User: The target is a phage tail assembly protein from Sphingomonadaceae.

Target sequence: MTDATVTLDEPIVRGEQKISTLGLRRPKSGELRGLSMIDLVQLKVDAVHELLPRITVPPLIMAEVHDLSPADMFKLSTEIAGFFLPKESAASPNA

Starting antibody Fv, numbered sequentially along each chain: VH: EVQLQESGPSLVKPSQTLSLTCSVTGDSISYYLWSWIRKFPGNKLEYMGYIYSDGSTYYHPSLKSRISITRDTSKNQYYLQLNSVTTEDTATYYCARNIDPYWGQGTSVTVSS VL: DIVLTQSPATLSVTPGDSVSLSCRASQSVSTSLHWYQQKSHESPRLLIKYASQSASGIPSRFSGSGSGTDFTLSINSVETEDFGMYFCQQSFYQLLTFGGGTKLEIK

Predicted structure:
């Protein structure tokens, strides 16, 4: 189950399998332990790298995360930062 | 507080299936990454496999033909099955969460006729 | 498979000594290298994550360094409760692997 989907500019290759789209699951607060929420909101690469294996569908390994293109990293990072927006902001911008 | 507890037999005969249960309290197994690890005589540690938050699994290549990791989220438990055991499977078996890790106490399993 | 080679296999010291434990990876694991302590009859305890980050609640006398293939765990002024096994573990590749361990024992 995912809360966002990202289409990769450069698919991840696993042998003969290509992963062209990634699902992202909204993490529970316990899954953020050891990470700085400010770093994630500010798109810090190190924080995003540590989080991606925890929440991607299919789950990525760290070697694959390190090989992501800058554009794909940016896409994933901005989706992750969006998870920190309150739901009333997404559903009702006046709330 | 998060706690993990292994349970299952301490003695299994060769060629049988080893079945272990990890019972988790204080956390939901629908999040994080949950693993089975074993420690052989001689202090070697080996990850056997993991079950991810989406229920998918990864197995150690040398065990792939005889290992199964499953879960029951309603019971907050996950399971190890290791088929066709030999004396080389004698080890202490741990369940563990891999993110901000917690480990069970371990359960000693001897494979002997 | 990523092989992690720990040296020395055994390190005999007196409380108060400062020591360094080595872990070398067969190929680069970047900074995805972690250190665990396991005392007799206990489960492993995470000390250092991502090469140099202290885990929650770990005394400051433990520190880690390195990247790529060469990593070091340092214990400054060993205490009597520090004796036991130390393992490095990599999480860069899908198959997670441990080193063979270093036994820290009283001289």
């Amino acid at each position: 189950m995912t809360d966002a989907t990202v289409t990769l500019d450069e698919p991840i290759v696993r042998g003969e399998q290509k992963i062209s789209t990634l699902g992202l699951r909204r993490p529970k607060s316990g899954e953020l332990r050891g990470l700085s929420m400010i770093d994630l909101v500010q798109l810090k690469v190190d924080a995003v790298h540590e989080l991606l294996p925890r929440i991607t569908v299919p789950p990525l390994i760290m070697a694959e995360v390190h090989d992501l293109s800058p554009a794909d990293m940016f896409k994933l990072s901005t989706e992750i930062a969006g998870f920190f927006l309150p739901k009333e902001s997404a559903a009702s911008p006046n709330a | 507080e998060v706690q993990l507890q292994e349970s299952g037999p301490s003695l299994v005969k060769p060629s049988q299936t080893l079945s272990l249960t990890c019972s988790v309290t204080g956390d939901s197994i629908s999040y994080y990454l949950w693993s089975w690890i074993r420690k052989f005589p001689g202090n070697k540690l080996e990850y056997m496999g993991y079950i991810y938050s989406d229920g998918s699994t990864y197995y150690h290549p040398s065990l792939k033909s005889r290992i199964s990791i499953t879960r029951d989220t309603s019971k907050n438990q996950y399971y190890l099955q290791l088929n066709s055991v030999t004396t080389e499977d004698t080890a202490t078996y741990y369940c563990a969460r891999n993110i901000d890790p917690y480990w069970g106490q371990g359960t000693s399993v001897t494979v002997s006729s | 498979d990523i092989v992690l080679t720990q040296s020395p296999a055994t390190l005999s010291v007196t409380p108060g000594d400062s020591v360094s434990l080595s872990c070398r990876a067969s190929q680069s694991v970047s900074t995805s290298l972690h250190w665990y302590q396991q005392k007799s009859h206990e489960s492993p305890r995470l000390l250092i994550k991502y090469a140099s980050q202290s885990a929650s609640g770990i005394p400051s006398r433990f520190s880690g360094s390195g990247s790529g293939t060469d990593f070091t765990l340092s214990i400054n002024s060993v205490e009597t409760e520090d004796f036991g096994m130390y393992f490095c573990q990599q999480s860069f590749y899908q198959l997670l692997t441990f080193g063979g361990g270093t036994k820290l024992e009283i001289k």

Every structure and binding outcome discussed here is a computational prediction, not a measurement.

The first trial is heavy-chain D100->S + light-chain S30->G. D100 forms a salt bridge with target R33, and S30 grazes target H66. How would this variant fare against the starting design?

Advisor: Likely worse, so the start remains the current lead. No reliable pose emerges. Losing the charge that pairs with R33 may matter, though the glycine could also contribute.

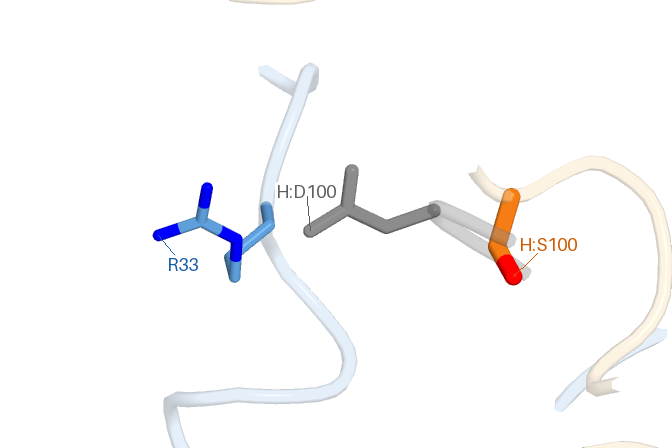
Heavy-chain D100->S overlaid on the earlier pose near target R33, with the old side chain gray, the new one orange and target residues blue. Here and below, any dashes link polar atoms that lie close in one sampled model; the discussion ignores those that don't recur across predictions.

User: Heavy-chain Y52 rests on target P59, and light-chain Y93 on target A63. Would Y52->N + Y93->E be a step backward?

Advisor: Yes, predicted binding worsens, and the binder's placement is uncertain. Both mutations put polar groups where rings met nonpolar residues, plausibly a poorer match.

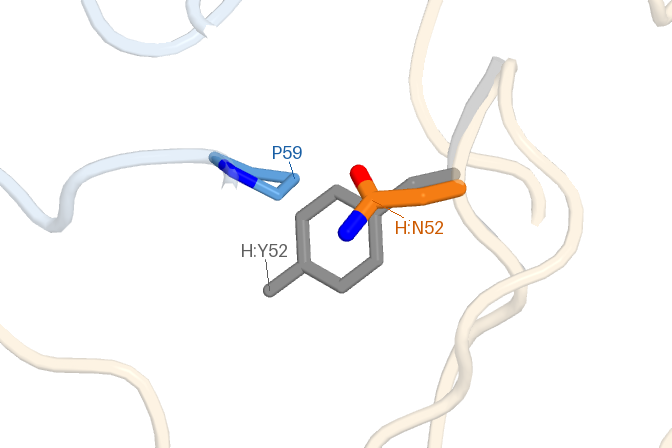
Heavy-chain Y52->N overlaid on the earlier pose near target P59.

User: Would you expect heavy-chain S56->G + light-chain Y50->L to destabilise the complex? S56 skims target P59, while Y50 lies against target E50 and M62.

Advisor: Yes, it is likely destabilised, with no dependable pose. Leucine may cover that patch less well than a flat ring, but the glycine's effect cannot be separated.

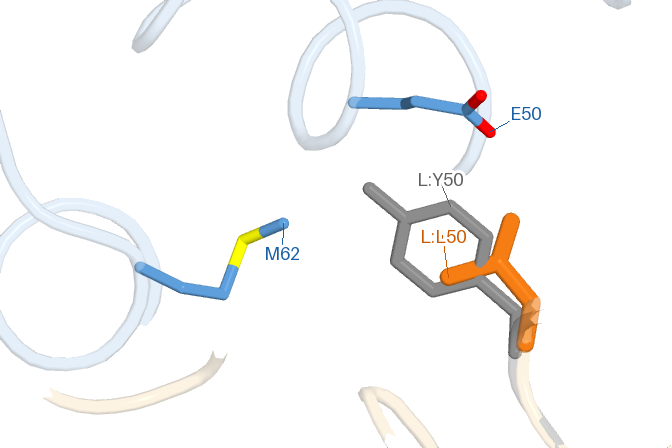
Light-chain Y50->L overlaid on the earlier pose near target E50 and M62.

User: Light-chain Q53 has no steady target contact. With Q53->R, does the binder hold on any differently?

Advisor: Yes, it is predicted to hold on better, and this becomes the current lead. R53 forms a salt bridge with target E50. That pairing apparently outweighs losing heavy-chain Y32's hydrogen bond to the target E31 backbone and light-chain Y50's contact with target M62.

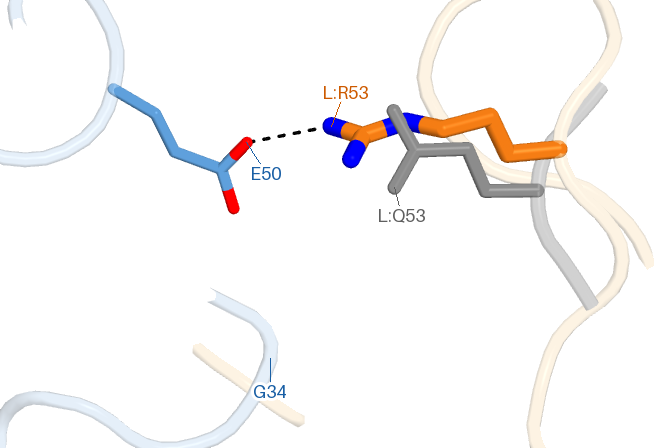
Light-chain Q53->R beside target G34 and E50.

User: Should I expect heavy-chain D54->W + light-chain S30->Q to boost binding? D54 only brushes target V57 and P59, and S30 target H66.

Advisor: No, expect a steep decline. Larger side chains may crowd the interface edges, but without a trustworthy pose that is conjecture.

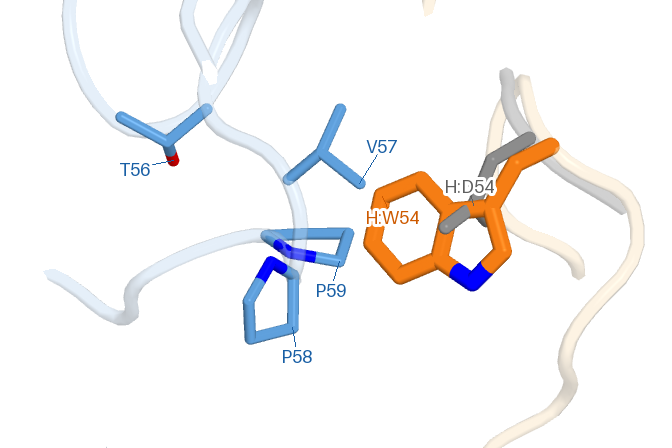
Heavy-chain D54->W overlaid on the earlier pose near target T56, V57, P58 and P59.

User: Heavy-chain I99 packs against target R54, heavy-chain D100 now hardly reaches target R33, and light-chain Q94 meets target I61. Is I99->Y + D100->E + Q94->R better, worse or the same?

Advisor: Better, by prediction, and all three carry forward. Y99 stays against R54. The longer E100 reaches target R33 and G34, though it nears the similarly charged target E50. R94 keeps I61 and forms a salt bridge with target E64, despite target R14 nearby. Heavy-chain Y32 also regains its backbone bond. Added reach and charge pairing may help, but no mutation is isolated.

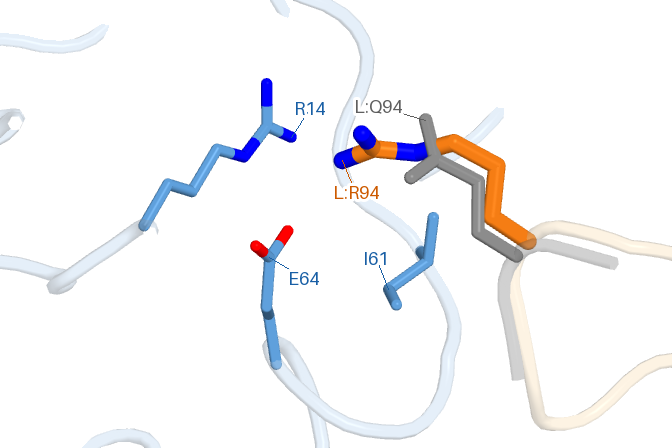
Light-chain Q94->R among target R14, I61 and E64.

User: Heavy-chain Y31 touches target K28 and E31, and heavy-chain Y99 touches target R54. How would Y31->L + Y99->K fare?

Advisor: Likely far worse than the current lead, with no settled pose. Lysine could be repelled by R54, and leucine offers no polar group to its charged neighbours.

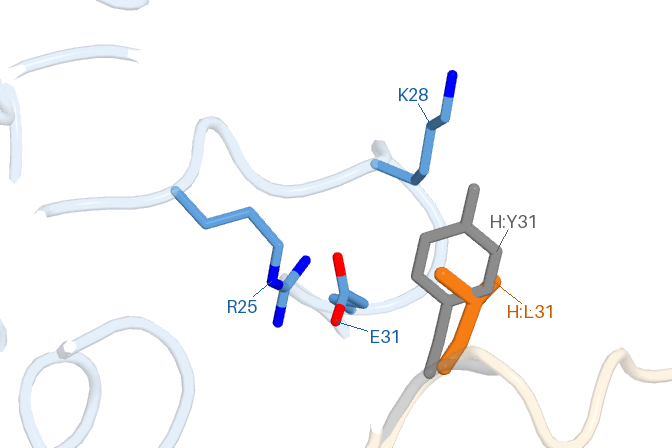
Heavy-chain Y31->L overlaid on the earlier pose near target R25, K28 and E31.

User: Would heavy-chain Y99->R + light-chain S32->A + light-chain F92->M be a step backward? Y99 meets target R54 and S32 grazes target M62. F92 covers target M62, A63 and H66, with a backbone hydrogen bond to A63.

Advisor: Yes, predicted binding worsens sharply, and the pose is unresolved. Positive charge again lands beside R54, though losing the F92 ring could matter as much.

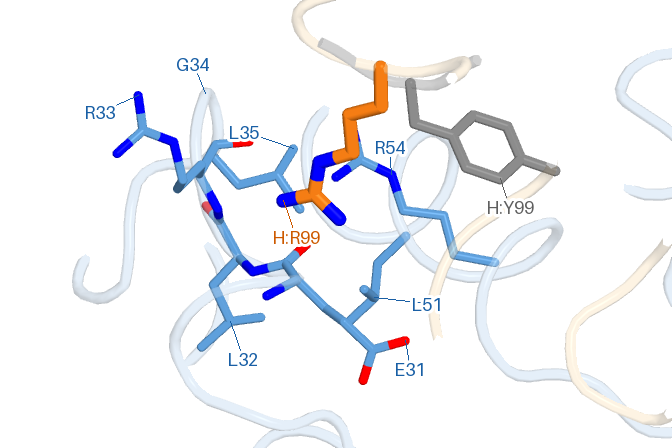
Heavy-chain Y99->R overlaid on the earlier pose near target E31, R33 and R54.

User: Heavy-chain Y32 hydrogen-bonds to the backbone of target G30 and E31, and light-chain Y50 contacts target E50 and M62. Would you expect Y32->D + Y50->W to destabilise the complex?

Advisor: No, it is likely stabilised, and both join the current lead. D32 trades those bonds for a salt bridge with target R33, which heavy-chain D27 now pairs with too. W50 keeps both contacts and hydrogen-bonds to E50. Acids around R33 and a broader ring are both plausible contributors.

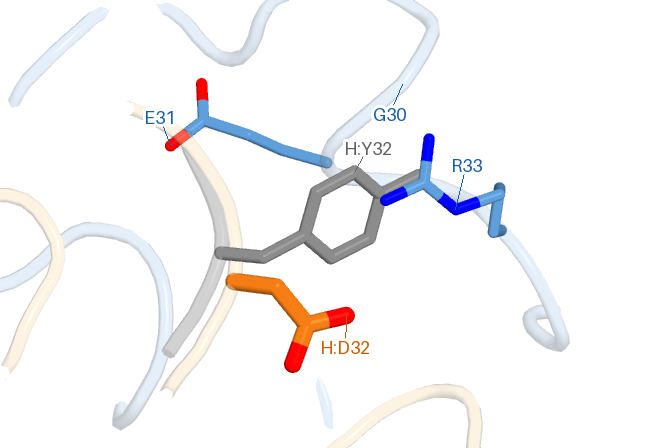
Heavy-chain Y32->D beside target G30, E31 and R33.

User: Light-chain R53 pairs with target E50, and light-chain R94 lies against target R14 and I61. With R53->L + R94->F, does the binder hold on differently?

Advisor: Yes, its predicted hold is much weaker. L53 has no steady contact, and F94 retains only I61. Removing the salt bridge to E50 probably explains part of the loss.

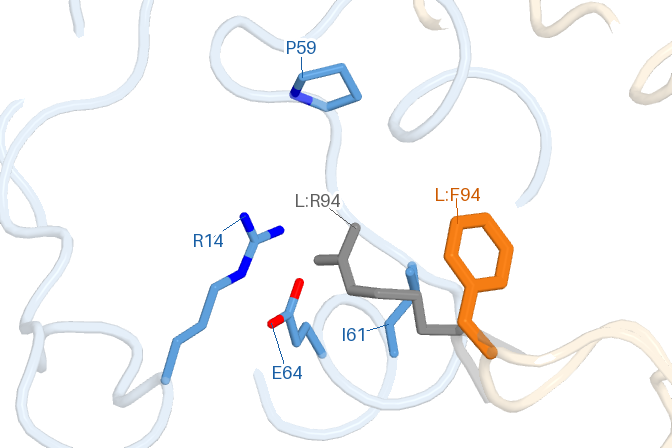
Light-chain R94->F near target R14, P59, I61 and E64.

User: Should I expect a boost from heavy-chain Y52->I + light-chain S32->P? Y52 sits on target P59, and S32 just reaches target M62.

Advisor: No, expect a large decline. I52 still meets P59 and P32 packs against M62, so the contacts don't explain it. Proline might strain its loop.

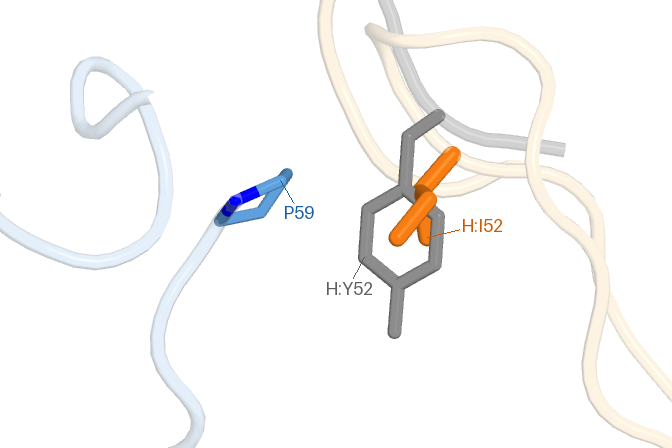
Heavy-chain Y52->I beside target P59.

User: Is heavy-chain Y52->S + light-chain W50->Y + light-chain R94->K better, worse or the same? Y52 contacts target P59, W50 target E50 and M62, and R94 target R14 and I61.

Advisor: Worse, as modelled. S52 scarcely reaches P59, though heavy-chain D54 now packs there. Y50 loses the hydrogen bond to E50, and K94 keeps I61 but no longer packs against R14. These small losses may add up.

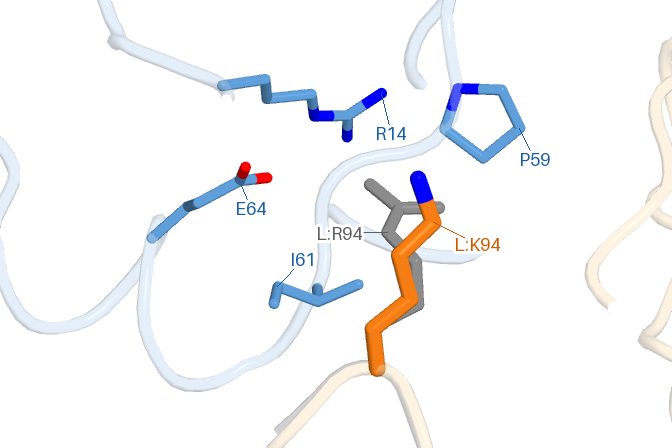
Light-chain R94->K near target R14, P59, I61 and E64.

User: How would heavy-chain Y52->W + light-chain S32->D fare? The old residues again rest on target P59 and skim target M62, respectively.

Advisor: Likely far worse. W52 packs against P59 and D32 against M62, so no lost contact accounts for it. A charge beside methionine, or an oversized ring, may fit poorly.

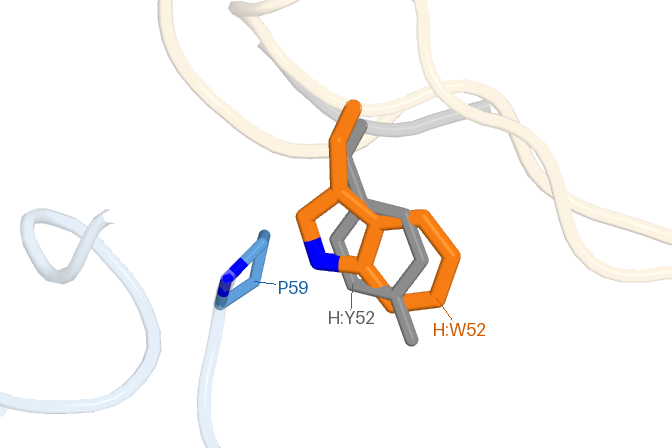
Heavy-chain Y52->W beside target P59.

User: Heavy-chain Y31 lies against target K28 and E31, and light-chain Y93 against target A63. Would Y31->E + Y93->W be a step backward?

Advisor: No, a predicted step forward, and both enter the current lead. The new glutamate packs against target K28 and G30 and hydrogen-bonds to target S29 and the backbone of target G30 and E31. W93 stays on A63. Heavy-chain S53 and Y99 gain contact with target E31, while Y99 loses a bond to the target P53 backbone. The glutamate may suit the start of this helix, where backbone amides favor acids, but W93 could share the credit.

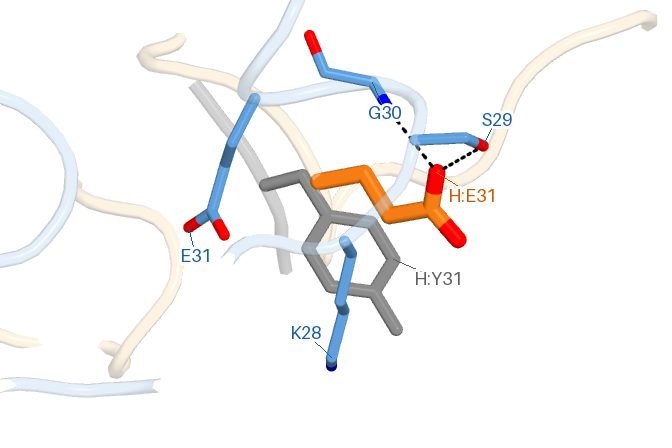
Heavy-chain Y31->E beside target K28, S29, G30 and E31.

User: Would you expect heavy-chain E31->Y + heavy-chain Y99->P + light-chain W50->Y to destabilise the complex? Heavy-chain E31 makes those hydrogen bonds, Y99 touches target E31 and R54, and W50 target E50 and M62.

Advisor: No, stability likely stays about the same, and the current lead stands. Y31 gives up those bonds, heavy-chain S53 loses its bonds to target R25 and E31, and Y50 retains only E50. However, P99 keeps R54 and bonds through its backbone to target R33, while heavy-chain E100 gains target G34. These gains may offset the losses.

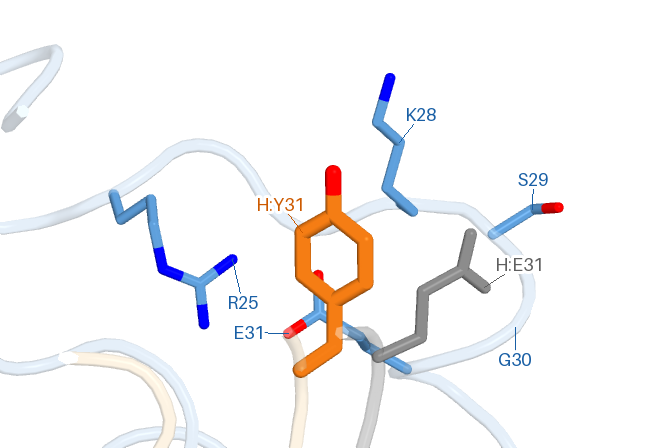
Heavy-chain E31->Y near target R25, K28, S29, G30 and E31.

User: With heavy-chain E31->Y + light-chain R94->Y, does the hold change? Heavy-chain E31 bonds around target S29 and G30, while R94 touches target R14 and I61 and currently pairs with target E64.

Advisor: Yes, it is predicted to weaken greatly. Y31 touches only target E31, and heavy-chain R97 loses its packing against target R33. Y94 keeps I61 and hydrogen-bonds to R14, but the salt bridge is gone. Since Y31 is tolerated in the previous combination, suspicion falls mainly on losing R94.

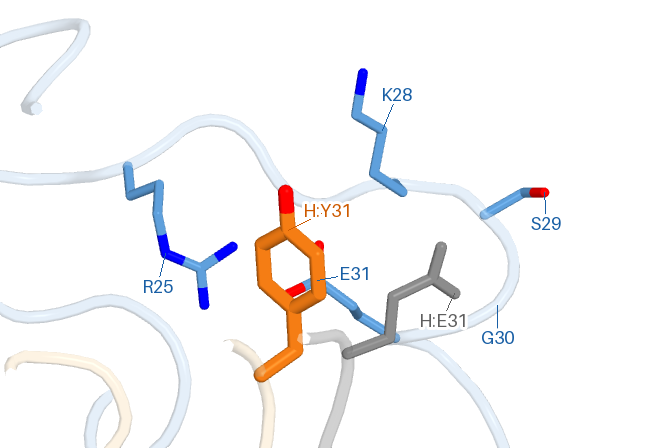
Heavy-chain E31->Y near target R25, K28, S29, G30 and E31.

User: Should I expect heavy-chain Y99->I + light-chain R94->Q to boost binding? Y99 contacts target E31 and R54, and R94 target R14, I61 and E64.

Advisor: No, expect a large drop from restoring these starting residues. I99 packs against target R33 and R54, while Q94 keeps only I61. Heavy-chain E100 gains target G34, but heavy-chain E31 loses its bond to target G30. Losing R94 is again a plausible cause, though not isolated.

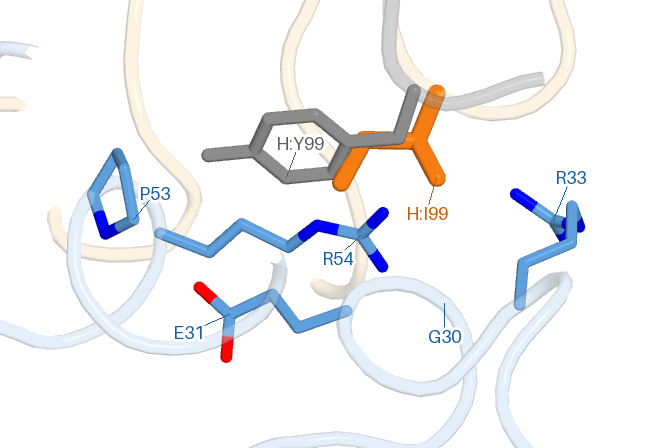
Heavy-chain Y99->I near target G30, E31, R33, P53 and R54.

User: Light-chain F92 covers target M62, A63 and H66 and bonds to the A63 backbone. Is F92->Y better, worse or the same?

Advisor: About the same, by prediction, so it is not kept. Y92 preserves all those contacts, and its hydroxyl appears to add nothing.

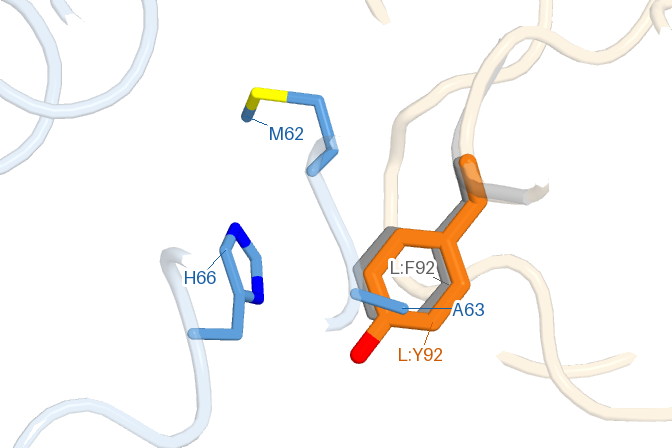
Light-chain F92->Y beside target M62, A63 and H66.

User: Which design is best overall?

Advisor: The one with heavy-chain Y31->E + Y32->D + I99->Y + D100->E and light-chain Y50->W + Q53->R + Y93->W + Q94->R. It is predicted to bind far better than the start, with a confidently modelled interface.

Its sequence is: VH: EVQLQESGPSLVKPSQTLSLTCSVTGDSISEDLWSWIRKFPGNKLEYMGYIYSDGSTYYHPSLKSRISITRDTSKNQYYLQLNSVTTEDTATYYCARNYEPYWGQGTSVTVSS VL: DIVLTQSPATLSVTPGDSVSLSCRASQSVSTSLHWYQQKSHESPRLLIKWASRSASGIPSRFSGSGSGTDFTLSINSVETEDFGMYFCQQSFWRLLTFGGGTKLEIK

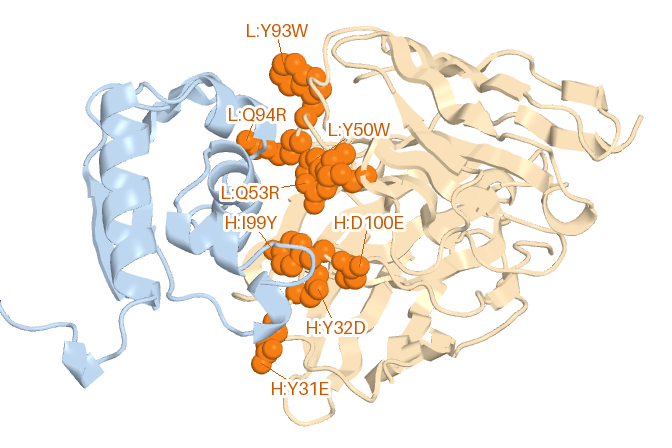
The final complex, with the target pale blue, the binder pale orange and side chains that differ from the start as orange spheres.

User: What does this target want from a binder?

Advisor: The predictions favor complementary charges around aromatic packing. Target R33 is met by acidic heavy-chain D27, D32 and E100, while heavy-chain E31 and S53 supply hydrogen bonds near target R25 to E31. Target E50 and E64 favor arginines at light-chain positions 53 and 94. Only R53's benefit is isolated, but every variant replacing R94 fares worse, even with lysine.

The favored rings are heavy-chain Y52 on target P59, light-chain W50 on target E50 and M62, light-chain W93 on target A63, and phenylalanine or tyrosine at light-chain 92 across target M62, A63 and H66. Heavy-chain 99 suits an uncharged residue against target R54, with tyrosine favored and proline tolerated in one combination.

The predictions discourage positive charge at heavy-chain 99, removing either light-chain arginine, and replacing heavy-chain Y52 or light-chain S30 or S32, although each warning rests on variants with several mutations.